The target is CO dehydrogenase/acetyl-CoA synthase complex subunit epsilon from candidate division MSBL1, or possibly one domain of it.

Target sequence: MPDPYMYGETSGRKSATQLRAKALGNMLSRAENVLFILASEVGRYPEDTLKKIIEKTGATVYKTESAGSNDLDIEADERLALMEIVDRLCDGMGEEYDYIILAGVPYHIETRVLSSLRSYGVDTVVTLNWRHQQYADFSFKNTPDKEKWEKELKVILDNL

Starting antibody Fv, numbered sequentially along each chain: VH: DVKLQESGGGLVQPGGSLKLSCAASGFNFEDDDLSWVRQTPEKRLEWVAYIDGEVGTIYYPDTVKGRFTISRDNAKNTLYLQMNSLKEDTAMYYCARESDDDEDDDNEDVWGAGTTVTVSS VL: DIQMTQSPSSLSASLGGKVTITCKASQDLFFFVAWYQHKPGKGPRLLIHYADILHPGIPSRFSGSGSGRDYSFSISNLEPEDIATYYCLQEFFLDTFGGGTKLEIK

Structure prediction before any mutation:
Amino acid sequence: MPDPYMYGETSGRKSATQLRAKALGNMLSRAENVLFILASEVGRYPEDTLKKIIEKTGATVYKTESAGSNDLDIEADERLALMEIVDRLCDGMGEEYDYIILAGVPYHIETRVLSSLRSYGVDTVVTLNWRHQQYADFSFKNTPDKEKWEKELKVILDNL
Amino acid sequence: DVKLQESGGGLVQPGGSLKLSCAASGFNFEDDDLSWVRQTPEKRLEWVAYIDGEVGTIYYPDTVKGRFTISRDNAKNTLYLQMNSLKEDTAMYYCARESDDDEDDDNEDVWGAGTTVTVSS
Amino acid sequence: DIQMTQSPSSLSASLGGKVTITCKASQDLFFFVAWYQHKPGKGPRLLIHYADILHPGIPSRFSGSGSGRDYSFSISNLEPEDIATYYCLQEFFLDTFGGGTKLEIK
């Protein structure tokens, strides 16, 4: 299970606002409408912390139709193919949310999703990823230490 | 006592070069994010360089990009700023440790007292 | 790139009074604004982070507010040690400071 991209790309043109956990907590605590999109790799996240973040934000939750590999006990409002979710966001659904948060999209797929969302004017997209995504609106700096990444998620929760 | 101390400032002619140092005492940089900020004679503050502590990602504003180089040596607990092709760069230069989300509030924001660079024609 | 217009450039106020300083950005900052105090001979001191979060150890008479492009910073119950220059900072993209506000107490 080695991830061929331990670090996200940072050498190209920078366009994402670099997040810290406290900043994201502050942003989400002030938001009225938040969407979480939970995708195939979300099982790599600390479940209790992620669940509590979602609950405290009161977010709408979409899950992708990833086959059985995601065992998180988090209620979903919708379960759709990733591309169907992207199509809906591009077709006006994105305007309903203050922030759209991607969690567990495989890195190279996520890069293409972010590029598509941006070109259709879907702004305020957050990638909740330890690997930096320069094409997001908001992205964390590369945090390759798993314990530090899990601590960052706890800090988000503590600031909601 | 947590402290940053800049050194290496001085008088330099236009087109010249200068290397600033910033030494930490009372703490180690480790994976801290570090910056250089300057105050111009007009009392404006300008960020001039950033280096992250995790993977060493570096950013510069356009005003100094290509002329300034930030680097760090954690073994020596020292931050550097190499400044080349000096022109409108007269200022007091500060180094700073960026705030961090994950530690005690006493350690979140550390700045030095500054070192003066004068570019005189 | 992101312009920060800070007003006023100077203030004079009485002990125990209140002052307010504003910063307007050229684009939305999503609360990525900090406020710094700077005194001669010292490095800048962080007071407020993320628009309205008081930095630990900073007295509650300092406060911040705002959203979008418009942000404000206030000092109530002014004390002699508040004589300083104050700066807003946007941390949204490639940090830029406001022009500064020199505070004098008469």
């Amino acid at each position: 299970m080695p991830d061929p991209y331990m670090y996200g790309e940072t050498s190209g043109r920078k366009s994402a606002t670099q997040l810290r956990a406290k900043a994201l907590g502050n942003m989400l605590s002030r938001a009225e409408n938040v969407l979480f999109i939970l995708a195939s790799e979300v099982g790599r996240y600390p479940e209790d912390t992620l669940k509590k973040i979602i609950e405290k934000t009161g977010a709408t939750v979409y899950k992708t139709e990833s086959a059985g590999s995601n065992d998180l006990d988090i209620e979903a409002d919708e379960r759709l193919a990733l591309m169907e979710i992207v199509d809906r966001l591009c077709d006006g659904m994105g305007e309903e949310y203050d922030y759209i948060i991607l969690a567990g999209v495989p890195y190279h797929i996520e890069t293409r999703v972010l590029s598509s969302l941006r070109s259709y004017g879907v702004d305020t997209v957050v990638t909740l990823n330890w690997r930096h995504q320069q094409y997001a609106d908001f992205s964390f700096k590369n945090t390759p230490d798993k314990e530090k990444w899990e601590k960052e998620l706890k800090v988000i929760l503590d600031n909601l | 006592d947590v402290k940053l101390q800049e050194s290496g400032g001085g008088l330099v002619q236009p087109g010249g070069s200068l290397k600033l140092s910033c030494a930490a005492s009372g703490f180690n940089f480790e994976d801290d994010d570090l910056s250089w900020v300057r105050q111009t004679p007009e009392k404006r503050l300008e960020w001039v360089a950033y280096i992250d502590g995790e993977v060493g990602t570096i950013y510069y504003p356009d005003t100094v990009k290509g002329r300034f180089t930030i680097s760090r040596d954690n073994a020596k607990n020292t931050l550097y700023l190499q400044m080349n092709s000096l022109k409108e760069d007269t200022a007091m230069y500060y180094c700073a440790r960026e705030s961090d989300d994950d530690e005690d509030d006493d350690n979140e924001d550390v700045w030095g007292a500054g070192t003066t660079v004068t570019v005189s024609s | 790139d992101i312009q920060m217009t800070q007003s006023p450039s100077s203030l004079s106020a009485s002990l125990g009074g209140k002052v307010t300083i504003t910063c307007k950005a050229s684009q939305d900052l999503f609360f990525f604004v900090a406020w710094y105090q700077h005194k001669p001979g010292k490095g800048p001191r962080l007071l407020i982070h993320y628009a309205d979060i008081l930095h630990p150890g900073i007295p509650s008479r300092f406060s911040g507010s705002g959203s979008g492009r418009d942000y404000s910073f206030s000092i109530s119950n002014l004390e002699p040690e508040d004589i300083a220059t104050y700066y807003c900072l946007q941390e949204f993209f490639l940090d830029t400071f406001g022009g500064g506000t020199k505070l004098e107490i008469k």

All structures and binding outcomes here are computer predictions, not assay measurements.

## Variant 1

The swaps are VH D33E + Y59I + S99D. D33 forms salt bridges with target R20 and K141, Y59 rests against target K14, and the S99 backbone hydrogen-bonds to R20. The variant is predicted to bind far worse than the start. No reliable pose emerges, so I can't single out a culprit.

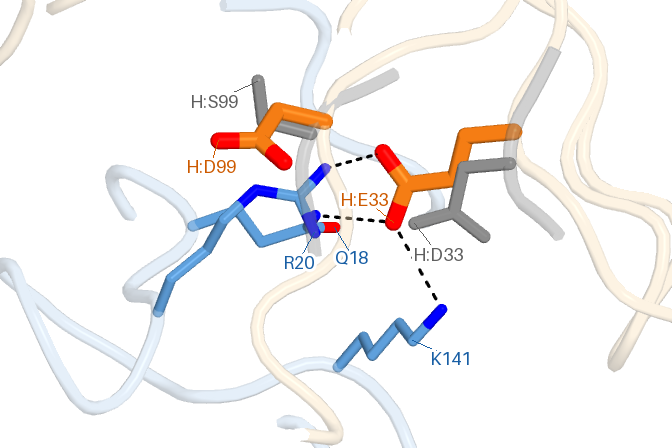
VH D33E and S99D near target Q18, R20 and K141, with old side chains gray, new ones orange and the target blue. Only one of the repeated predictions is pictured each time, with dashes for its possible hydrogen bonds; the discussion ignores those that don't recur across predictions.

## Variant 2

VL F93K changes a CDR-L3 ring lying against target K14 and S15. The predicted hold is firmer, making this the running best. Lysine hydrogen-bonds to target T17 and the S15 backbone, so this exposed loop probably suits a flexible donor better than a hydrophobic ring.

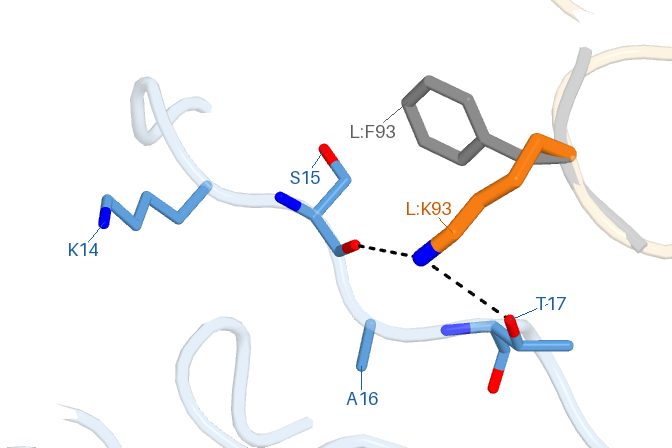
VL F93K beside target K14, S15, A16 and T17.

## Variant 3

VH T57N replaces a CDR-H2 threonine that packs against target T10. The modelled complex seems more loosely bound than the running best. Asparagine hydrogen-bonds to the T10 backbone, but VH V55 leaves target P144 and VL F92 loses its backbone bond to target T17. Those losses may outweigh the gain.

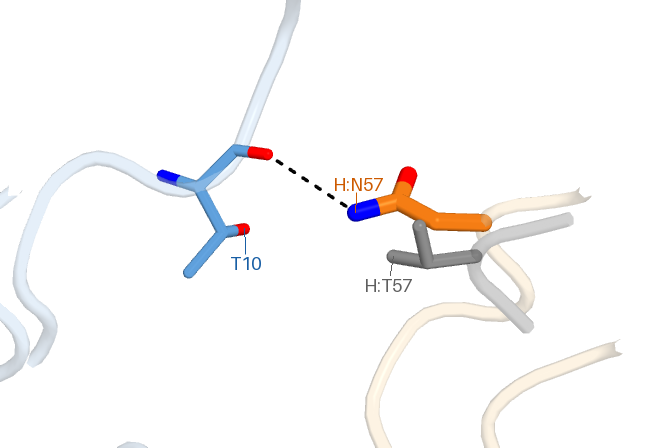
VH T57N near target T10, with the old binder laid onto the new pose.

## Variant 4

This is VH S99G + D104Y + VL Y50W. S99 bonds to target R20 through its backbone, and D104 grazes target K151. Y50 packs against target K22 and A23, with a backbone bond to N26. My read is a large predicted loss in affinity. The complex is too uncertain to show why.

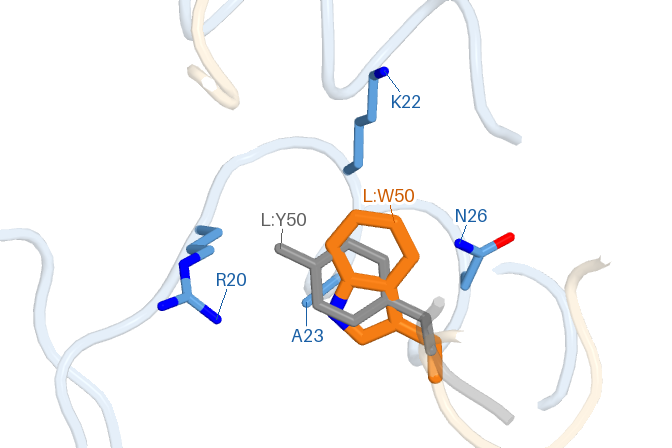
VL Y50W near target R20, K22, A23 and N26.

## Variant 5

Here we have VH E103D + VL F30H + F92L. E103 sits near the like-charged target D158. F30 packs against target Y99, T124 and F138, while F92 touches target T17 and F138 and makes a backbone bond to T17.

The variant is predicted to bind about as well, and the running best stays. D103 forms a salt bridge with target K151, H30 hydrogen-bonds to Y99, and L92 keeps the old contacts. However, VH V55 loses target N142 and P144, and VL K93 loses its T17 bond, so gains and losses may cancel.

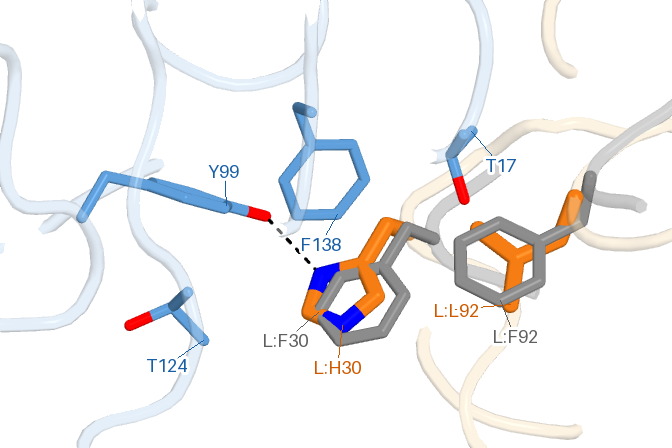
VL F30H and F92L with target T17, Y99, T124 and F138.

## Variant 6

VH E98R reverses the charge of a CDR-H3 residue that forms a salt bridge with target R20. Against the running best, the predicted hold is far looser. No dependable pose results. In this background, trading attraction for repulsion is the likely cause.

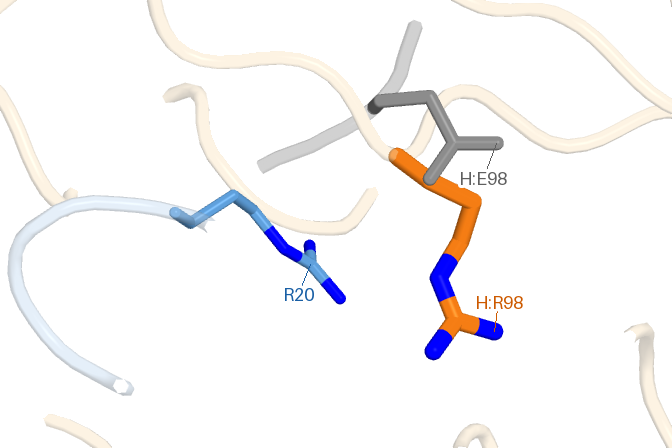
VH E98R beside target R20.

## Variant 7

The swaps are VH D52T + D104Y + VL Y50W. D52 and D104 only brush target K141 and K151 respectively, while Y50 contacts target K22, A23 and N26. The modelled complex seems far more loosely bound, with no convincing placement. D104Y and Y50W also appear in variant 4, which makes them suspects, though neither is tested alone.

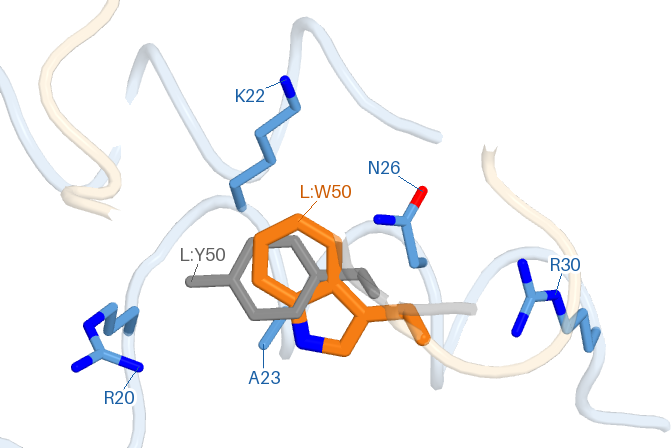
VL Y50W with target R20, K22, A23, N26 and R30.

## Variant 8

In VH E103I + VL K93W, the glutamate starts near target D158 and the lysine bonds to target S15 and T17. I read this as a large drop in predicted affinity. The pose is unresolved. Losing lysine's polar reach would fit variant 2, but E103I could also contribute.

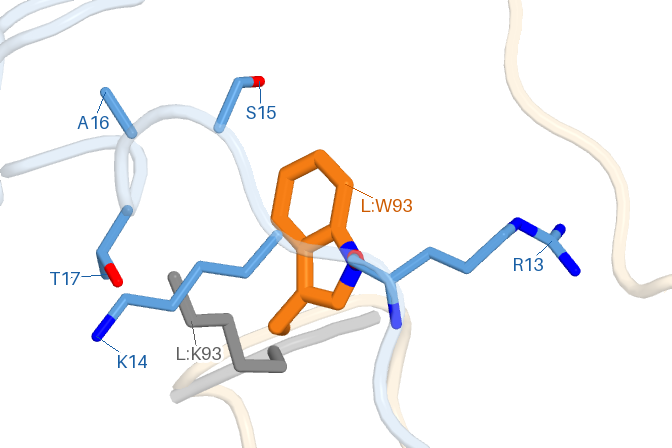
VL K93W beside the target loop from R13 to T17.

## Variant 9

VH D33L replaces the CDR-H1 acid paired with target R20 and K141. The variant is predicted to bind far worse. Leucine only skims R20 and the pose shifts, with VH D52 taking over the K141 salt bridge and VH V55 losing target N142 and P144. This basic spot probably needs an acid, though variant 1 leaves open whether glutamate can serve.

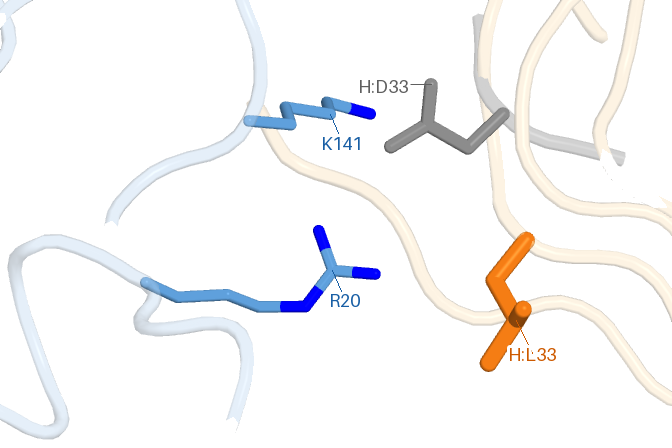
VH D33L near target R20 and K141.

## Variant 10

VL Y50F + D52H changes CDR-L2, where Y50 contacts target K22, A23 and N26, and D52 pairs with target R30. The computed hold is far looser than that of the running best. There is no trustworthy pose. Losing the salt bridge is a plausible cause, but I can't separate it from losing the tyrosine hydroxyl.

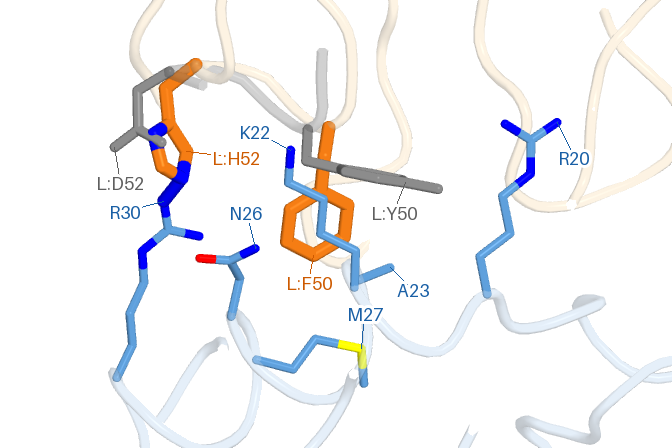
VL Y50F and D52H with target R20, K22, A23, N26, M27 and R30.

## Variant 11

Next is VH Y50V + D102Q. Y50 lightly touches target Q18 and K141, and D102 grazes target K22 and V155. The modelled complex seems much more loosely bound. It has no clear pose, and such faint original contacts don't explain the drop.

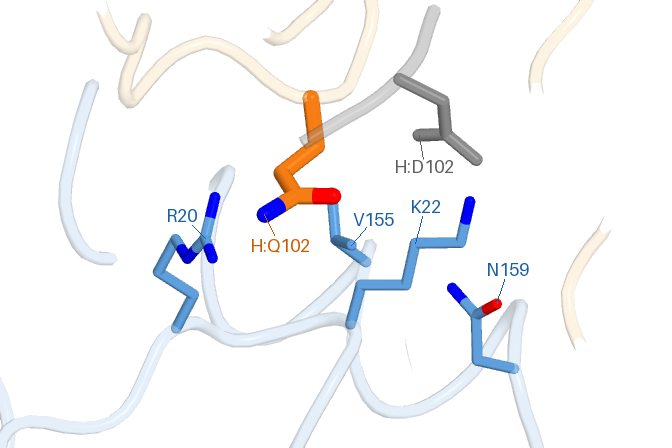
VH D102Q near target R20, K22, V155 and N159.

## Variant 12

In VH E54S + VL F92A, E54 starts with a salt bridge to target K148. F92 packs against target T17 and F138, with a backbone bond to T17. My read is a predicted gain in affinity, and this becomes the running best.

S54 hydrogen-bonds to the backbone of target N142. A92 gives up the packing but keeps the T17 bond, which needs no large side chain. VH Y59 and VL L94 now rest against target K14. Smaller residues may let the loops settle differently, though neither swap earns the credit alone.

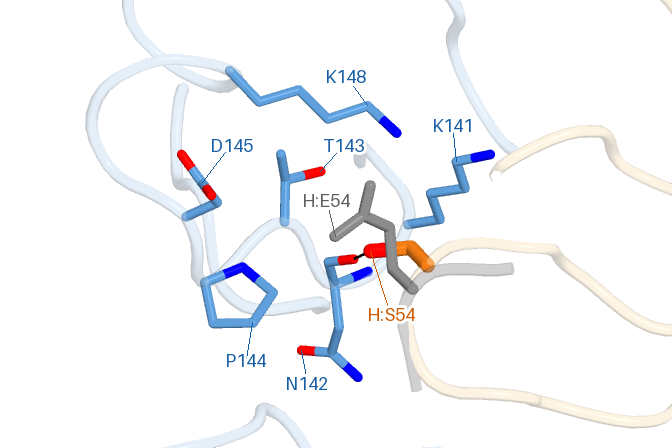
VH E54S with target K141, N142, T143, P144, D145 and K148.

## Variant 13

The swaps are VH E98R + D102P + VL F31I. By now E98 only grazes target R20. D102 touches target V155 and lies near the like-charged E152, while F31 packs against target R30. The variant is predicted to bind better and becomes the running best.

P102 packs against target K151, E152 and V155 without the charge conflict, and VH D101 gains a salt bridge to K151. I31 contacts target A23 and M27, a natural fit for an aliphatic side chain. R98 packs against R20 despite their shared charge. Unlike in variant 6, it has no salt bridge to break, so it may simply be tolerated while the other swaps help.

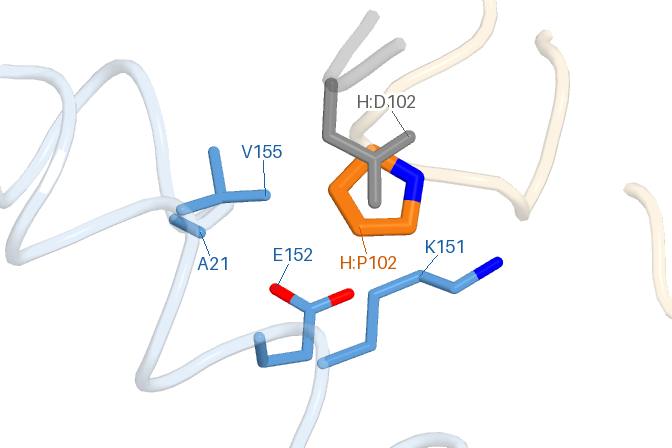
VH D102P with target A21, K151, E152 and V155.

## Variant 14

VH D31N + Y50S changes two polar contacts. D31 has a salt bridge to target K148 and a backbone bond to K141, and Y50 hydrogen-bonds to target Q18. Against the running best, the predicted hold is looser. N31 hardly reaches K148 and S50 has no stable contact. Lost charge, lost reach or both probably account for it.

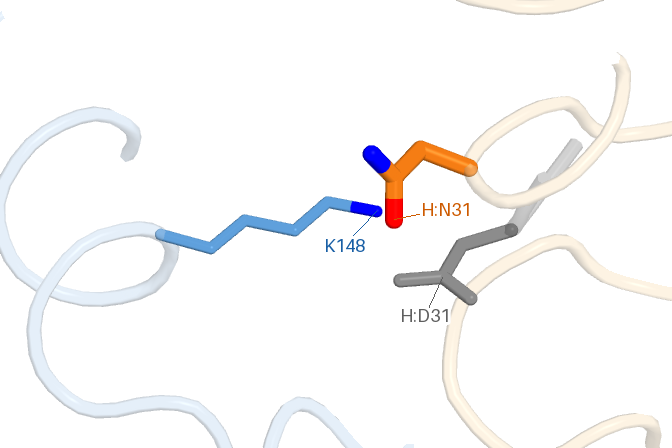
VH D31N near target K148.

## Variant 15

VH P102Y replaces the CDR-H3 proline lying against target K151, E152 and V155. The modelled complex seems more loosely bound. Tyrosine finds no lasting contact, perhaps because it is too bulky for this helix face or lets the loop change shape.

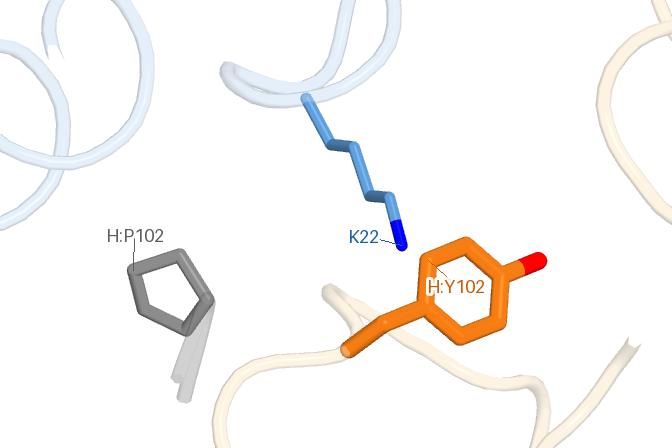
VH P102Y near target K22, with the old binder laid onto the new pose.

## Variant 16

VL E91D shortens a CDR-L3 acid that only brushes target T17. I read this as a loss in predicted affinity. Aspartate makes no persistent contact, and packing is lost between VH D33 and target K141 and between VH Y59 and target K14. The contacts don't clearly explain how so small a change does this.

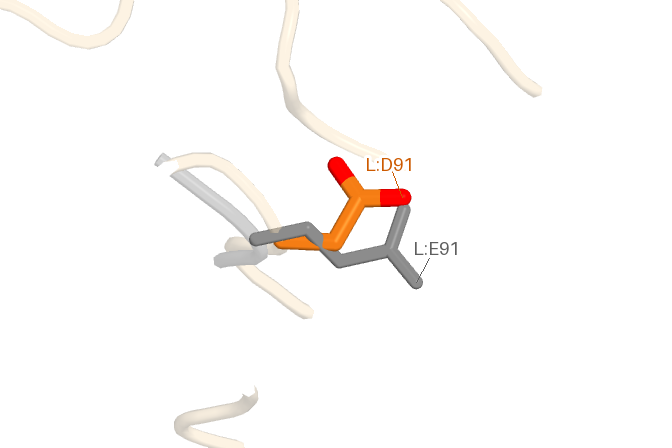
VL E91D, with no target residue close enough to draw.

## Variant 17

VL F32V shrinks a CDR-L1 residue packed against target T17, A23, M27 and F138. The variant is predicted to bind far worse. Valine makes no consistent contact, and neighboring VL I31 trades target A23 for N26 and R30. This largely hydrophobic patch probably needs the ring's size.

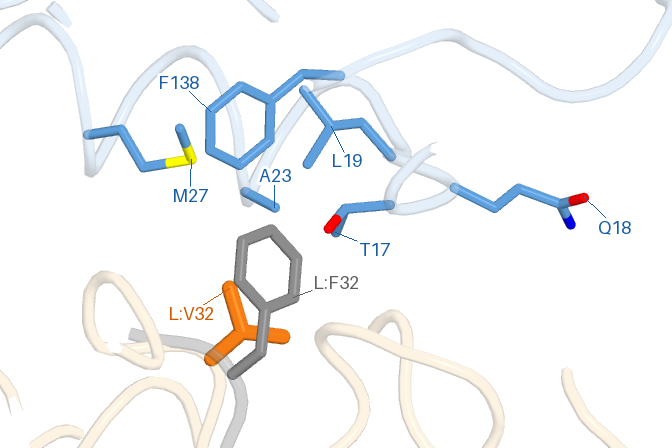
VL F32V with target T17, Q18, L19, A23, M27 and F138.

## The overall best and what the target favors

Variant 13 is the overall best, carrying VH E54S + E98R + D102P and VL F31I + F92A + F93K. It has a confidently modelled interface and is predicted to bind far better than the start.

Final sequence: VH: DVKLQESGGGLVQPGGSLKLSCAASGFNFEDDDLSWVRQTPEKRLEWVAYIDGSVGTIYYPDTVKGRFTISRDNAKNTLYLQMNSLKEDTAMYYCARRSDDPEDDDNEDVWGAGTTVTVSS VL: DIQMTQSPSSLSASLGGKVTITCKASQDLFIFVAWYQHKPGKGPRLLIHYADILHPGIPSRFSGSGSGRDYSFSISNLEPEDIATYYCLQEAKLDTFGGGTKLEIK

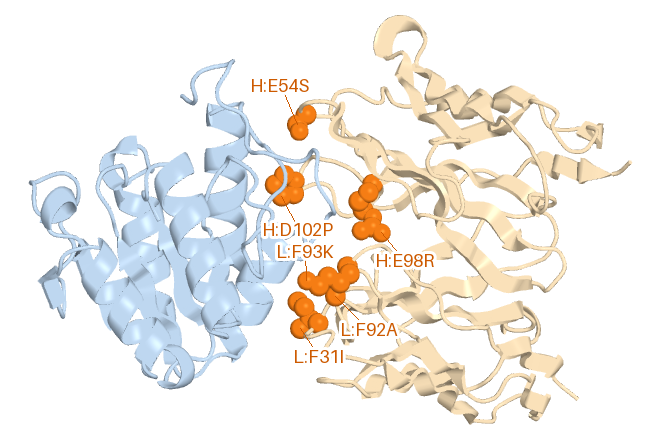
The final complex, with the target pale blue, the binder pale orange and changed side chains as orange spheres.

The predictions favor acids facing the target's basic residues. The clearest case is VH D33 at target K141. VH D31 and D100 also pair with K148, VH D101 and E103 with K151, VH D105 with K22, and VL D52 with R30.

They also favor a large aromatic at VL 32 against target A23, M27 and F138, flanked in this design by VL I31 and Y50. A flexible donor suits VL 93 at the target S15 backbone, and threonine suits VH 57 at target T10. With less certainty, since they arrive in combinations, small residues suit VH 54 and VL 92, and proline suits VH 102 against the helix bearing target E152 and V155.

The predictions argue against a hydrophobe at VH 33, tyrosine at VH 102, and shortening VL E91 or F32. Be cautious with VL Y50, since every variant that changes it fares far worse, albeit alongside other swaps. Avoid arginine at VH 98 while the glutamate there still pairs with target R20.